Scientist: The target is an archaeal Roadblock/LAMTOR2 domain-containing protein.

Target sequence: MKPFFQEFCDKVITLDKSIRFAGIADEDGKLMATAERKGLKPLLNPEERAQYAITAATRQYTRLRWEYLLGRINYAMSHYAKLIRATIPIADENSRLSYVLLLSFDVDGENVHNVIMKKIIPLVRKNMGKFLEEHTRTNP

Starting minibinder: LINEEQIYVLKRLARRLKEEFPNVSKKRLKERARKHFMIYADDVAESQEFSDEEKEELRKEILEKAKELMSN

The two are predicted to dock like this:
Amino acid sequence: MKPFFQEFCDKVITLDKSIRFAGIADEDGKLMATAERKGLKPLLNPEERAQYAITAATRQYTRLRWEYLLGRINYAMSHYAKLIRATIPIADENSRLSYVLLLSFDVDGENVHNVIMKKIIPLVRKNMGKFLEEHTRTNP
Amino acid sequence: LINEEQIYVLKRLARRLKEEFPNVSKKRLKERARKHFMIYADDVAESQEFSDEEKEELRKEILEKAKELMSN
């Protein structure tokens, strides 16, 4: 049996051909699981990926600060010449971070916003109960 | 200028950097950590409706606290 985080990342990678990478980090940026498009050479080595996960998790705290006014954050995106990155915070009802979903896409992906909003976000929201259960189990 | 929430984040960040890179020299770890702390400091400063002077003071306070946390 695969752990929940790995099964989730494996599912996300199948949602659209433009998705290169899906990972889950906890609120401290510890990587819990990753999945990559088959046959793709990662742009980041393992140490670089670990540092990125730490940065990505840390940056969510400032973003979540505004949810009391702006409502639940969906995603943040960075568009590079070689890559599109996105992050989706997974937070409880009090805007406290539990995990962050890390995503990367082909730079020429046409409908990345729609892929995120129509395919990925619904899957995250559908699984919120499981994410919160996992967080409680590892943080009693 | 820095608040309890920001101190909490800095403590978690410092702990995570030490845990993730236990075999990196103390000097190299501090160099790596500075990058992460600068990103956070810039994010906090830009999220505030402060003057440019207040933003710079906030960055200084965050970086000084971060330096203290990494020395432990």

Colleague: All structures and outcomes here come from a prediction model and may not reflect real binding.

Scientist: Tell me whether the binder edits R32→I, Q48→E, E56→K and S71→A affect binding.

Colleague: They seem to: predicted binding improves, and this becomes the parent sequence. In the binder's second helix, E48 gains a salt bridge to target R65 and rests against target W66. I32 stays against target Q51, while binder R28 replaces R32 as the partner of target E47. Binder positions 56 and 71 make no lasting contact. The new charge pair may help, but no edit is isolated.

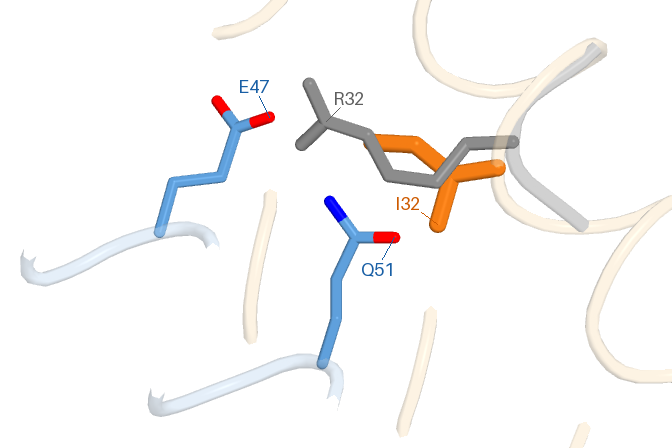
R32→I beside target E47 and Q51, with old side chains gray, new ones orange and target residues blue. Each close-up shows one of several predicted models, with close polar atoms joined by dashes; a bond that most other predictions lack is treated as absent in the text.

Scientist: Are F21→A, R28→K and E48→D deleterious?

Colleague: Yes, severely, in the model. Binder F21, in the loop between the first two helices, lies against target E47 and Q51; alanine loses both, and nearby first-helix contacts go too. K28 still pairs with target E47, but D48, perhaps too short, loses target R65.

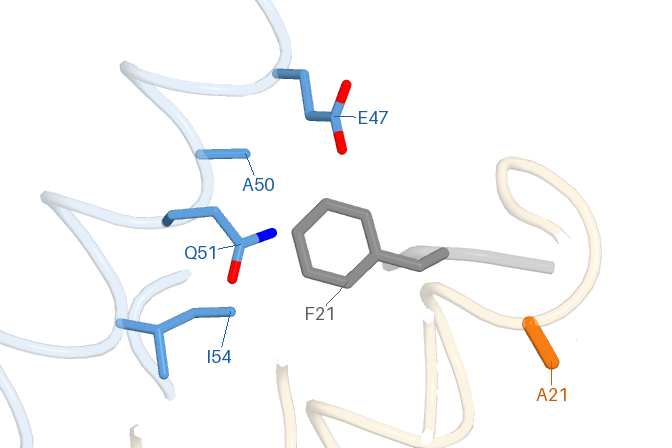
F21→A with target E47, A50, Q51 and I54.

Scientist: With R12→D, E20→N and S47→A, is binding tightened or loosened?

Colleague: Greatly loosened, by prediction, with no reliable docking. In the parent sequence, first-helix R12 pairs with target E27 and D28, which would probably repel aspartate. The edits also replace binder E20, lying against target A50 and I54, and binder S47, which has a backbone hydrogen bond to target W66.

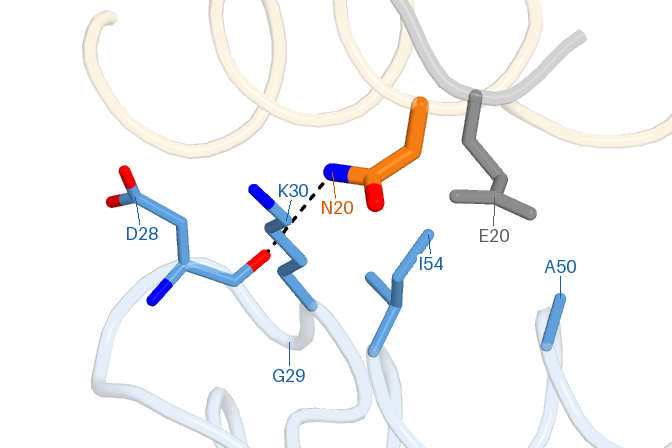
E20→N with target D28, G29, K30, A50 and I54.

Scientist: Do R12→D, L17→W and E48→I affect binding?

Colleague: Predicted binding weakens sharply, and the binder's placement is uncertain. Besides the same charge reversal, isoleucine cannot pair with target R65, and tryptophan may be too bulky where binder L17 meets target I54.

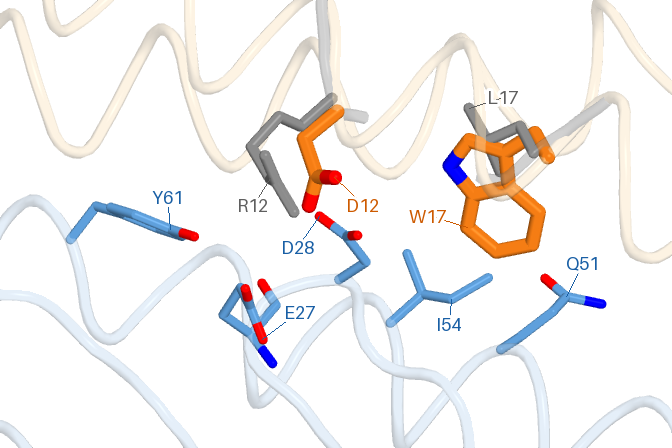
R12→D and L17→W, overlaid on the parent sequence's pose, with target E27, D28, Q51, I54 and Y61.

Scientist: Are R16→I and Y40→D deleterious?

Colleague: Strongly so, the model suggests, and it finds no dependable arrangement. Binder R16 stretches along target D28, K30 and I54, while binder Y40 covers target T58. Shorter side chains plausibly leave those surfaces bare.

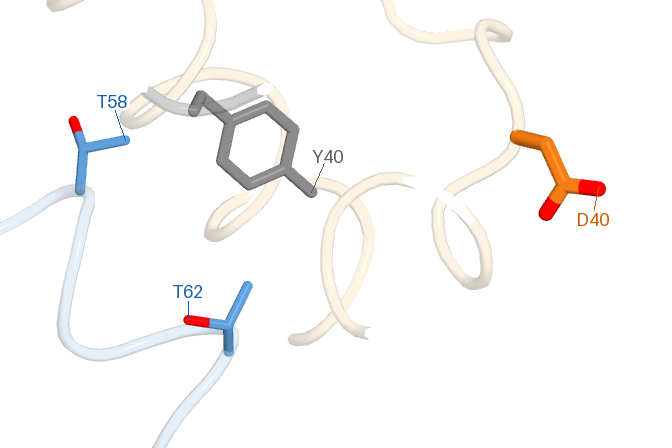
Y40→D, overlaid on the parent sequence's pose, with target T58 and T62.

Scientist: Do R12→H, L13→Q, L17→V and I32→S tighten or loosen binding?

Colleague: They are expected to loosen it greatly, leaving no trustworthy complex. Histidine is short and mostly neutral, a poor substitute beside target E27 and D28. The other edits remove hydrophobic bulk near target Q51, I54 and T58.

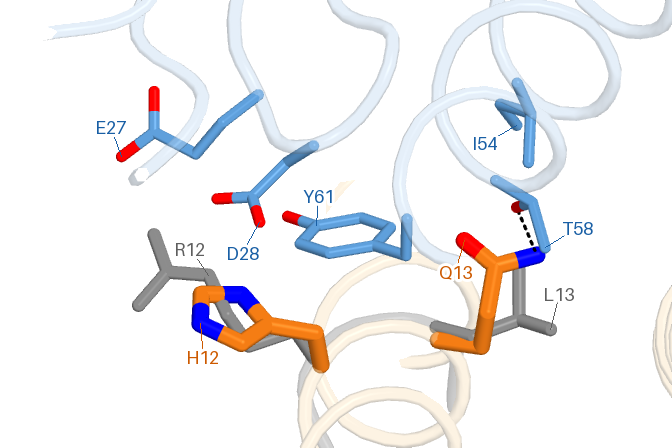
R12→H and L13→Q with target E27, D28, I54, T58 and Y61.

Scientist: Tell me whether A41→L and E48→Y affect binding.

Colleague: They don't appear to in the model, so the parent sequence stays. Binder position 41 has no lasting target contact either way. Y48 hydrogen-bonds to target R65 and lies against target W66, suggesting that a long polar side chain can stand in for the charge.

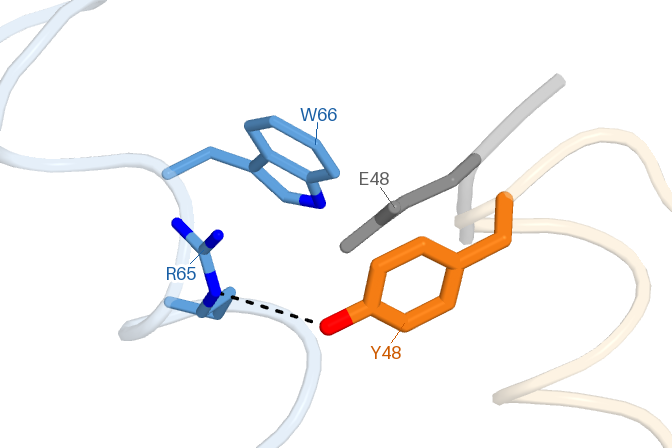
E48→Y with target R65 and W66.

Scientist: Are Y8→W and P22→S deleterious?

Colleague: No, they are predicted to be advantageous, and both enter the parent sequence. First-helix Y8 only grazes target Y61, whereas the larger tryptophan settles against it. That may explain the gain, despite binder R15 losing its salt bridge to target D28. The loop edit at 22 adds no contact but could matter indirectly.

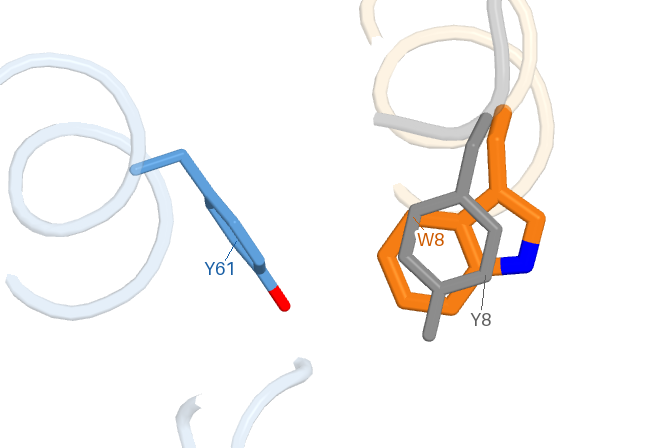
Y8→W with target Y61.

Scientist: With R12→K and Y40→L, is binding tightened or loosened?

Colleague: Much loosened, going by the prediction. K12 keeps target D28 but loses E27; arginine's broad, forked tip seems better at spanning both. L40 still meets target T58, though with less surface to offer, and binder E48 slips off target W66.

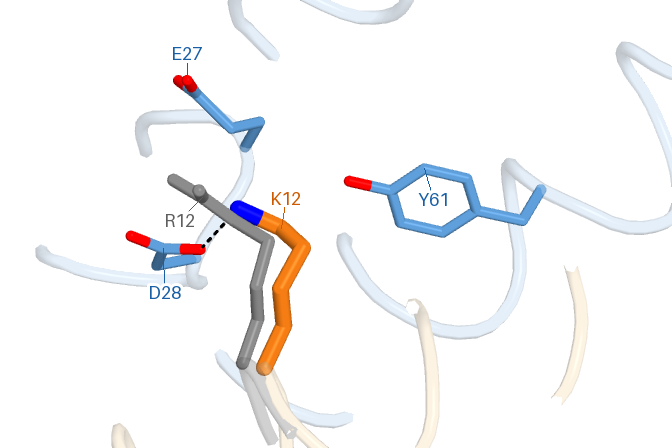
R12→K with target E27, D28 and Y61.

Scientist: Do E5→F, N23→K and A66→M affect binding?

Colleague: Computed binding improves, making this the parent sequence. Binder E5 has no lasting contact at this stage, but F5 joins binder W8 and V9 against target Y61, plausibly extending a hydrophobic cluster. Binder K23 and M66 make no stable contact. Elsewhere, binder H36 and S47 gain hydrogen bonds to target Q51 and the T62 backbone respectively, while binder F21 leaves target I54 and binder I39 eases off target T55 and R59.

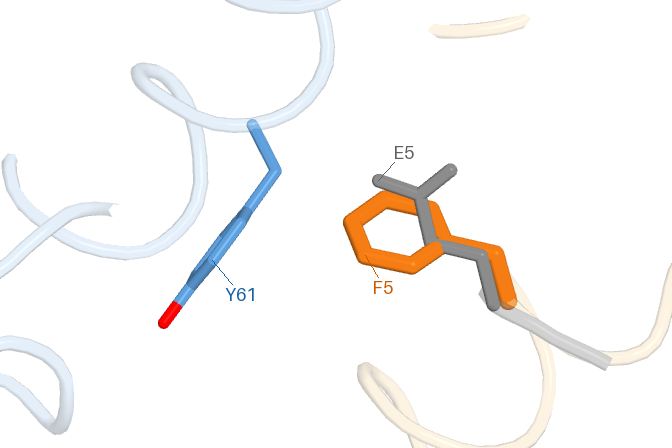
E5→F with target Y61.

Scientist: Are F5→G, L13→N, F21→T and S47→D deleterious?

Colleague: Yes, heavily by prediction, and docking becomes unreliable. The binder loses the rings that meet target Y61, E47 and Q51. Aspartate also puts a charge where serine hydrogen-bonds to target T62 and W66, and glycine and asparagine may destabilize the first helix.

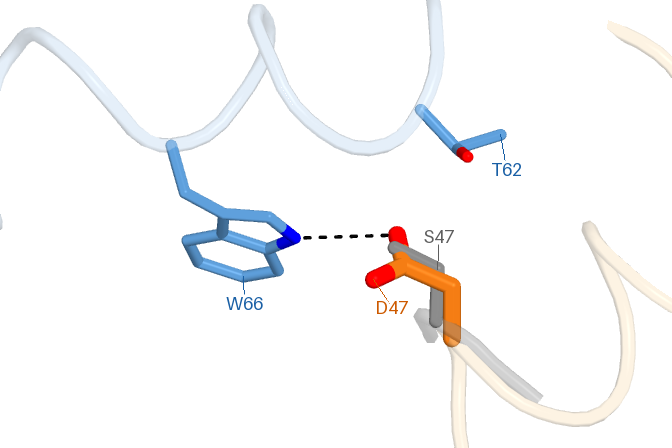
S47→D with target T62 and W66.

Scientist: Do F21→Q, Y40→T and D43→T tighten or loosen binding?

Colleague: Modelled binding is far looser, with no settled placement. Binder F21's ring goes again, as does Y40's over target T58 and T62. Threonine also cannot replace binder D43's salt bridge to target R59.

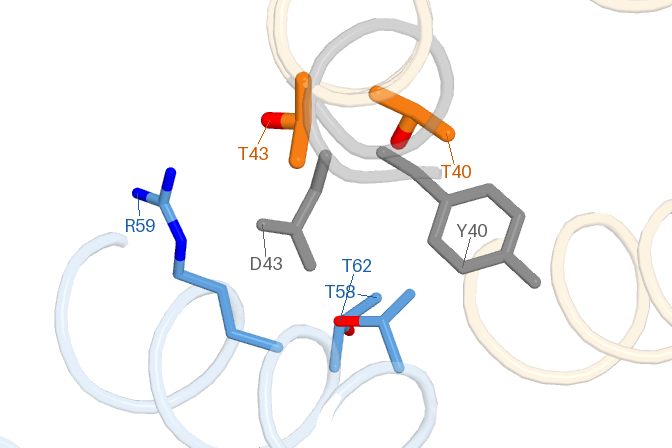
D43→T and Y40→T, overlaid on the parent sequence's pose, with target T58, R59 and T62.

Scientist: Tell me whether Q6→Y, D43→E and S47→D affect binding.

Colleague: They seem to: predicted binding weakens greatly. Yet Y6 gains a hydrogen bond to target R65, and E43 pairs with target R63 as well as R59. D47 keeps a hydrogen bond to target W66, though it loses the one to the T62 backbone. These contacts don't explain so large a drop.

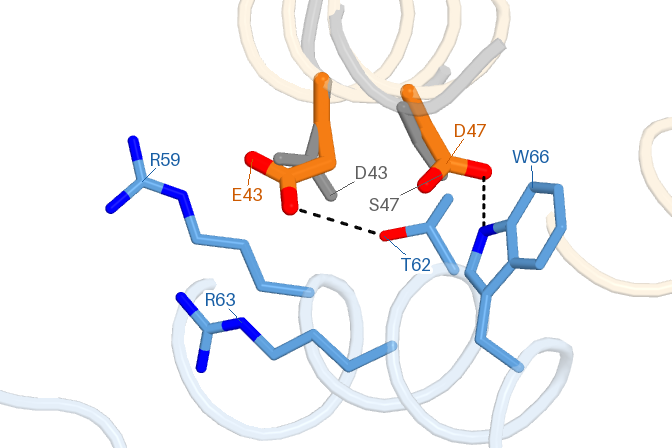
D43→E and S47→D with target R59, T62, R63 and W66.

Scientist: Are L17→F, F21→K and E48→N deleterious?

Colleague: Very much so in the prediction, which yields no credible docking. F17 may crowd target I54, lysine lacks the flat face binder F21 offers target E47 and Q51, and asparagine cannot form a salt bridge with target R65.

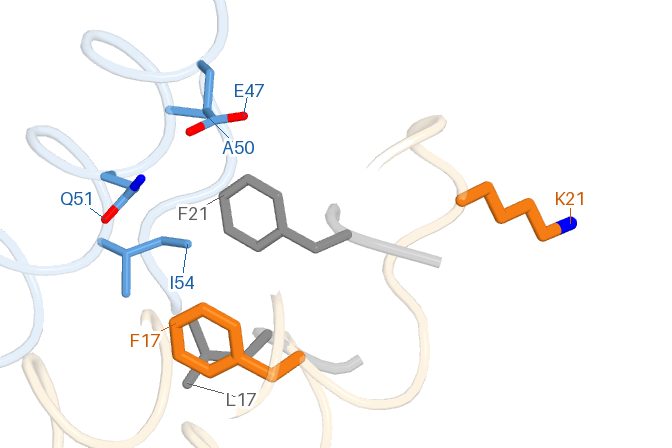
F21→K and L17→F, overlaid on the parent sequence's pose, with target E47, A50, Q51 and I54.

Scientist: With K27→E and K55→A, is binding tightened or loosened?

Colleague: Seemingly neither, as modelled, and the edits are not kept. These second- and third-helix positions make no lasting target contact, which probably explains the tolerance, although binder H36 now also rests against target T55.

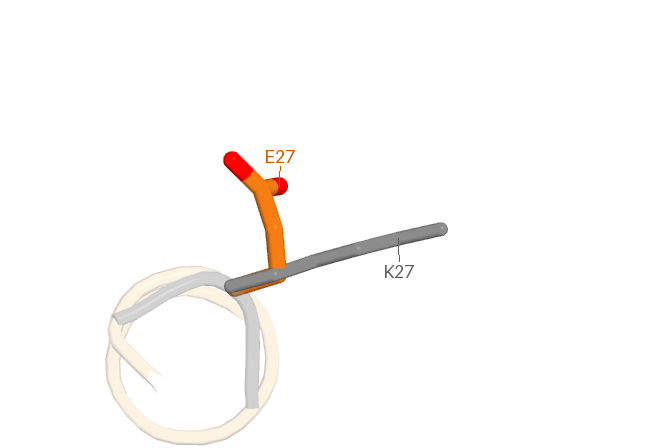
K27→E, with no target residue close enough to draw.

Scientist: Do V9→I, R15→I, I32→E and E48→P affect binding?

Colleague: Expected binding falls steeply, and the arrangement is uncertain. Proline removes the salt bridge to target R65 and may disrupt the helix, while E32 brings negative charge near target E47. The first-helix edits, beside target Y61 and D28, can't be judged separately.

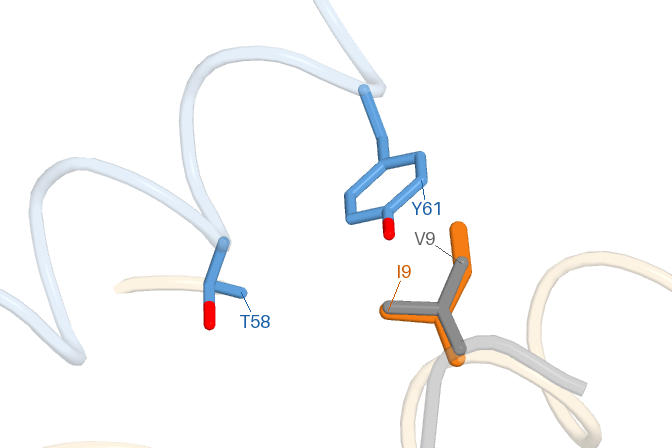
V9→I with target T58 and Y61.

Scientist: Are F5→L, V9→R, I32→Y and I39→F deleterious?

Colleague: Yes, predicted binding is weaker. R9 adds polar contacts with target E27, D28 and Y61, Y32 hydrogen-bonds to target E47, and F39 covers target T55 and R59. But L5 loses target Y61, binder L17 leaves target I54, and binder H36 loses its hydrogen bonds to target Q51 and T55. The larger side chains may disturb the existing fit.

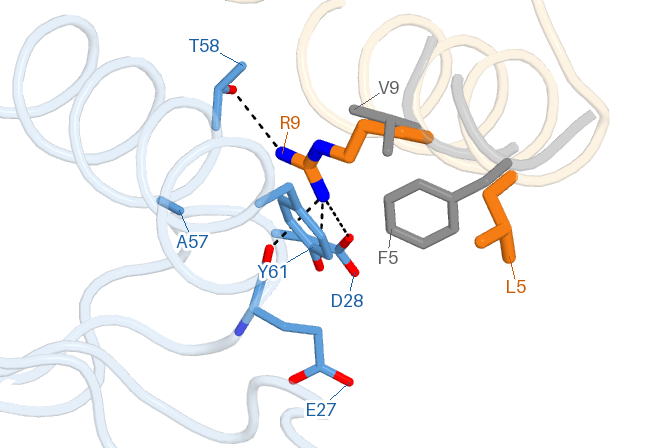
V9→R and F5→L with target E27, D28, A57, T58 and Y61.

Scientist: Do F5→V, R16→E, D43→N and E48→S tighten or loosen binding?

Colleague: They loosen it drastically in the model, with no dependable complex. The binder gives up the acids that pair with target R59 and R65, places a new one beside target D28, and loses a ring against target Y61.

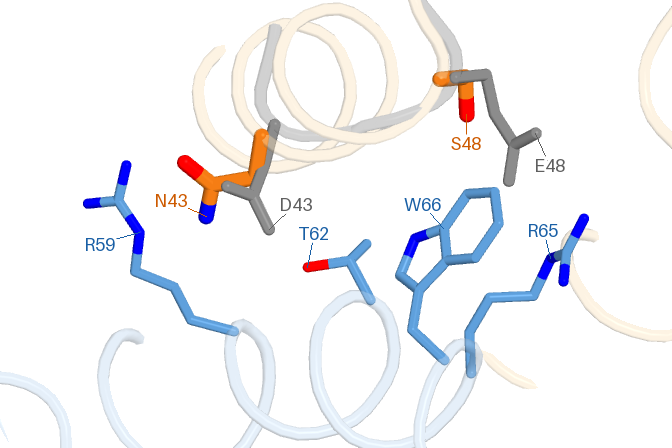
D43→N and E48→S, overlaid on the parent sequence's pose, with target R59, T62, R65 and W66.

Scientist: Which design comes out best overall?

Colleague: The one carrying E5→F, Y8→W, P22→S, N23→K, R32→I, Q48→E, E56→K, A66→M and S71→A. It is predicted to bind far better than the start, with a confidently modelled interface.

Final sequence: LINEFQIWVLKRLARRLKEEFSKVSKKRLKEIARKHFMIYADDVAESEEFSDEEKKELRKEILEKMKELMAN

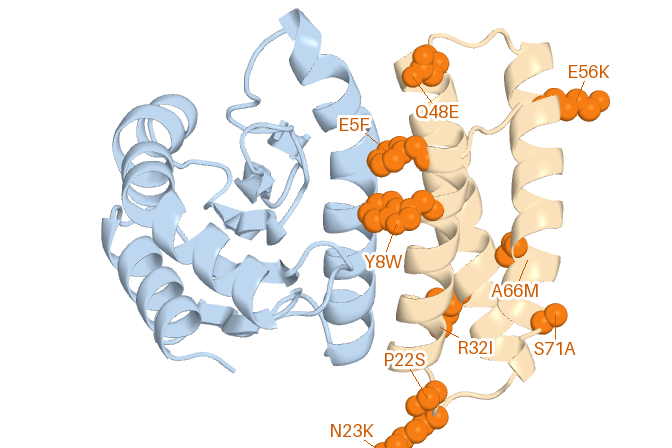
The whole final complex, target pale blue and binder pale orange, with side chains that differ from the start as orange spheres.

Scientist: What does this target want from a binder?

Colleague: The predictions favor matched charges around a snug hydrophobic center, though grouped edits leave individual roles inferred. Binder R12 and R16 suit the target's acidic E27–D28 loop, binder R28 pairs with target E47, and binder D43 with target R59. Position 48 needs the reach of glutamate or tyrosine for target R65.

Target Y61 favors the binder's aromatic F5 and W8 alongside small V9. Along the target's helix, binder L17 and E20 cover I54, binder F21 and I32 meet Q51, and binder Y40 covers T58 and T62. Binder H36 and S47 supply hydrogen bonds.

The predictions disfavor variants that replace R12, even with lysine, put acids near the target's acidic loop, remove the rings at 21 or 40, resize L17, or put aspartate at 47. Extra contacts alone are no assurance of better predicted binding, especially when they displace existing ones.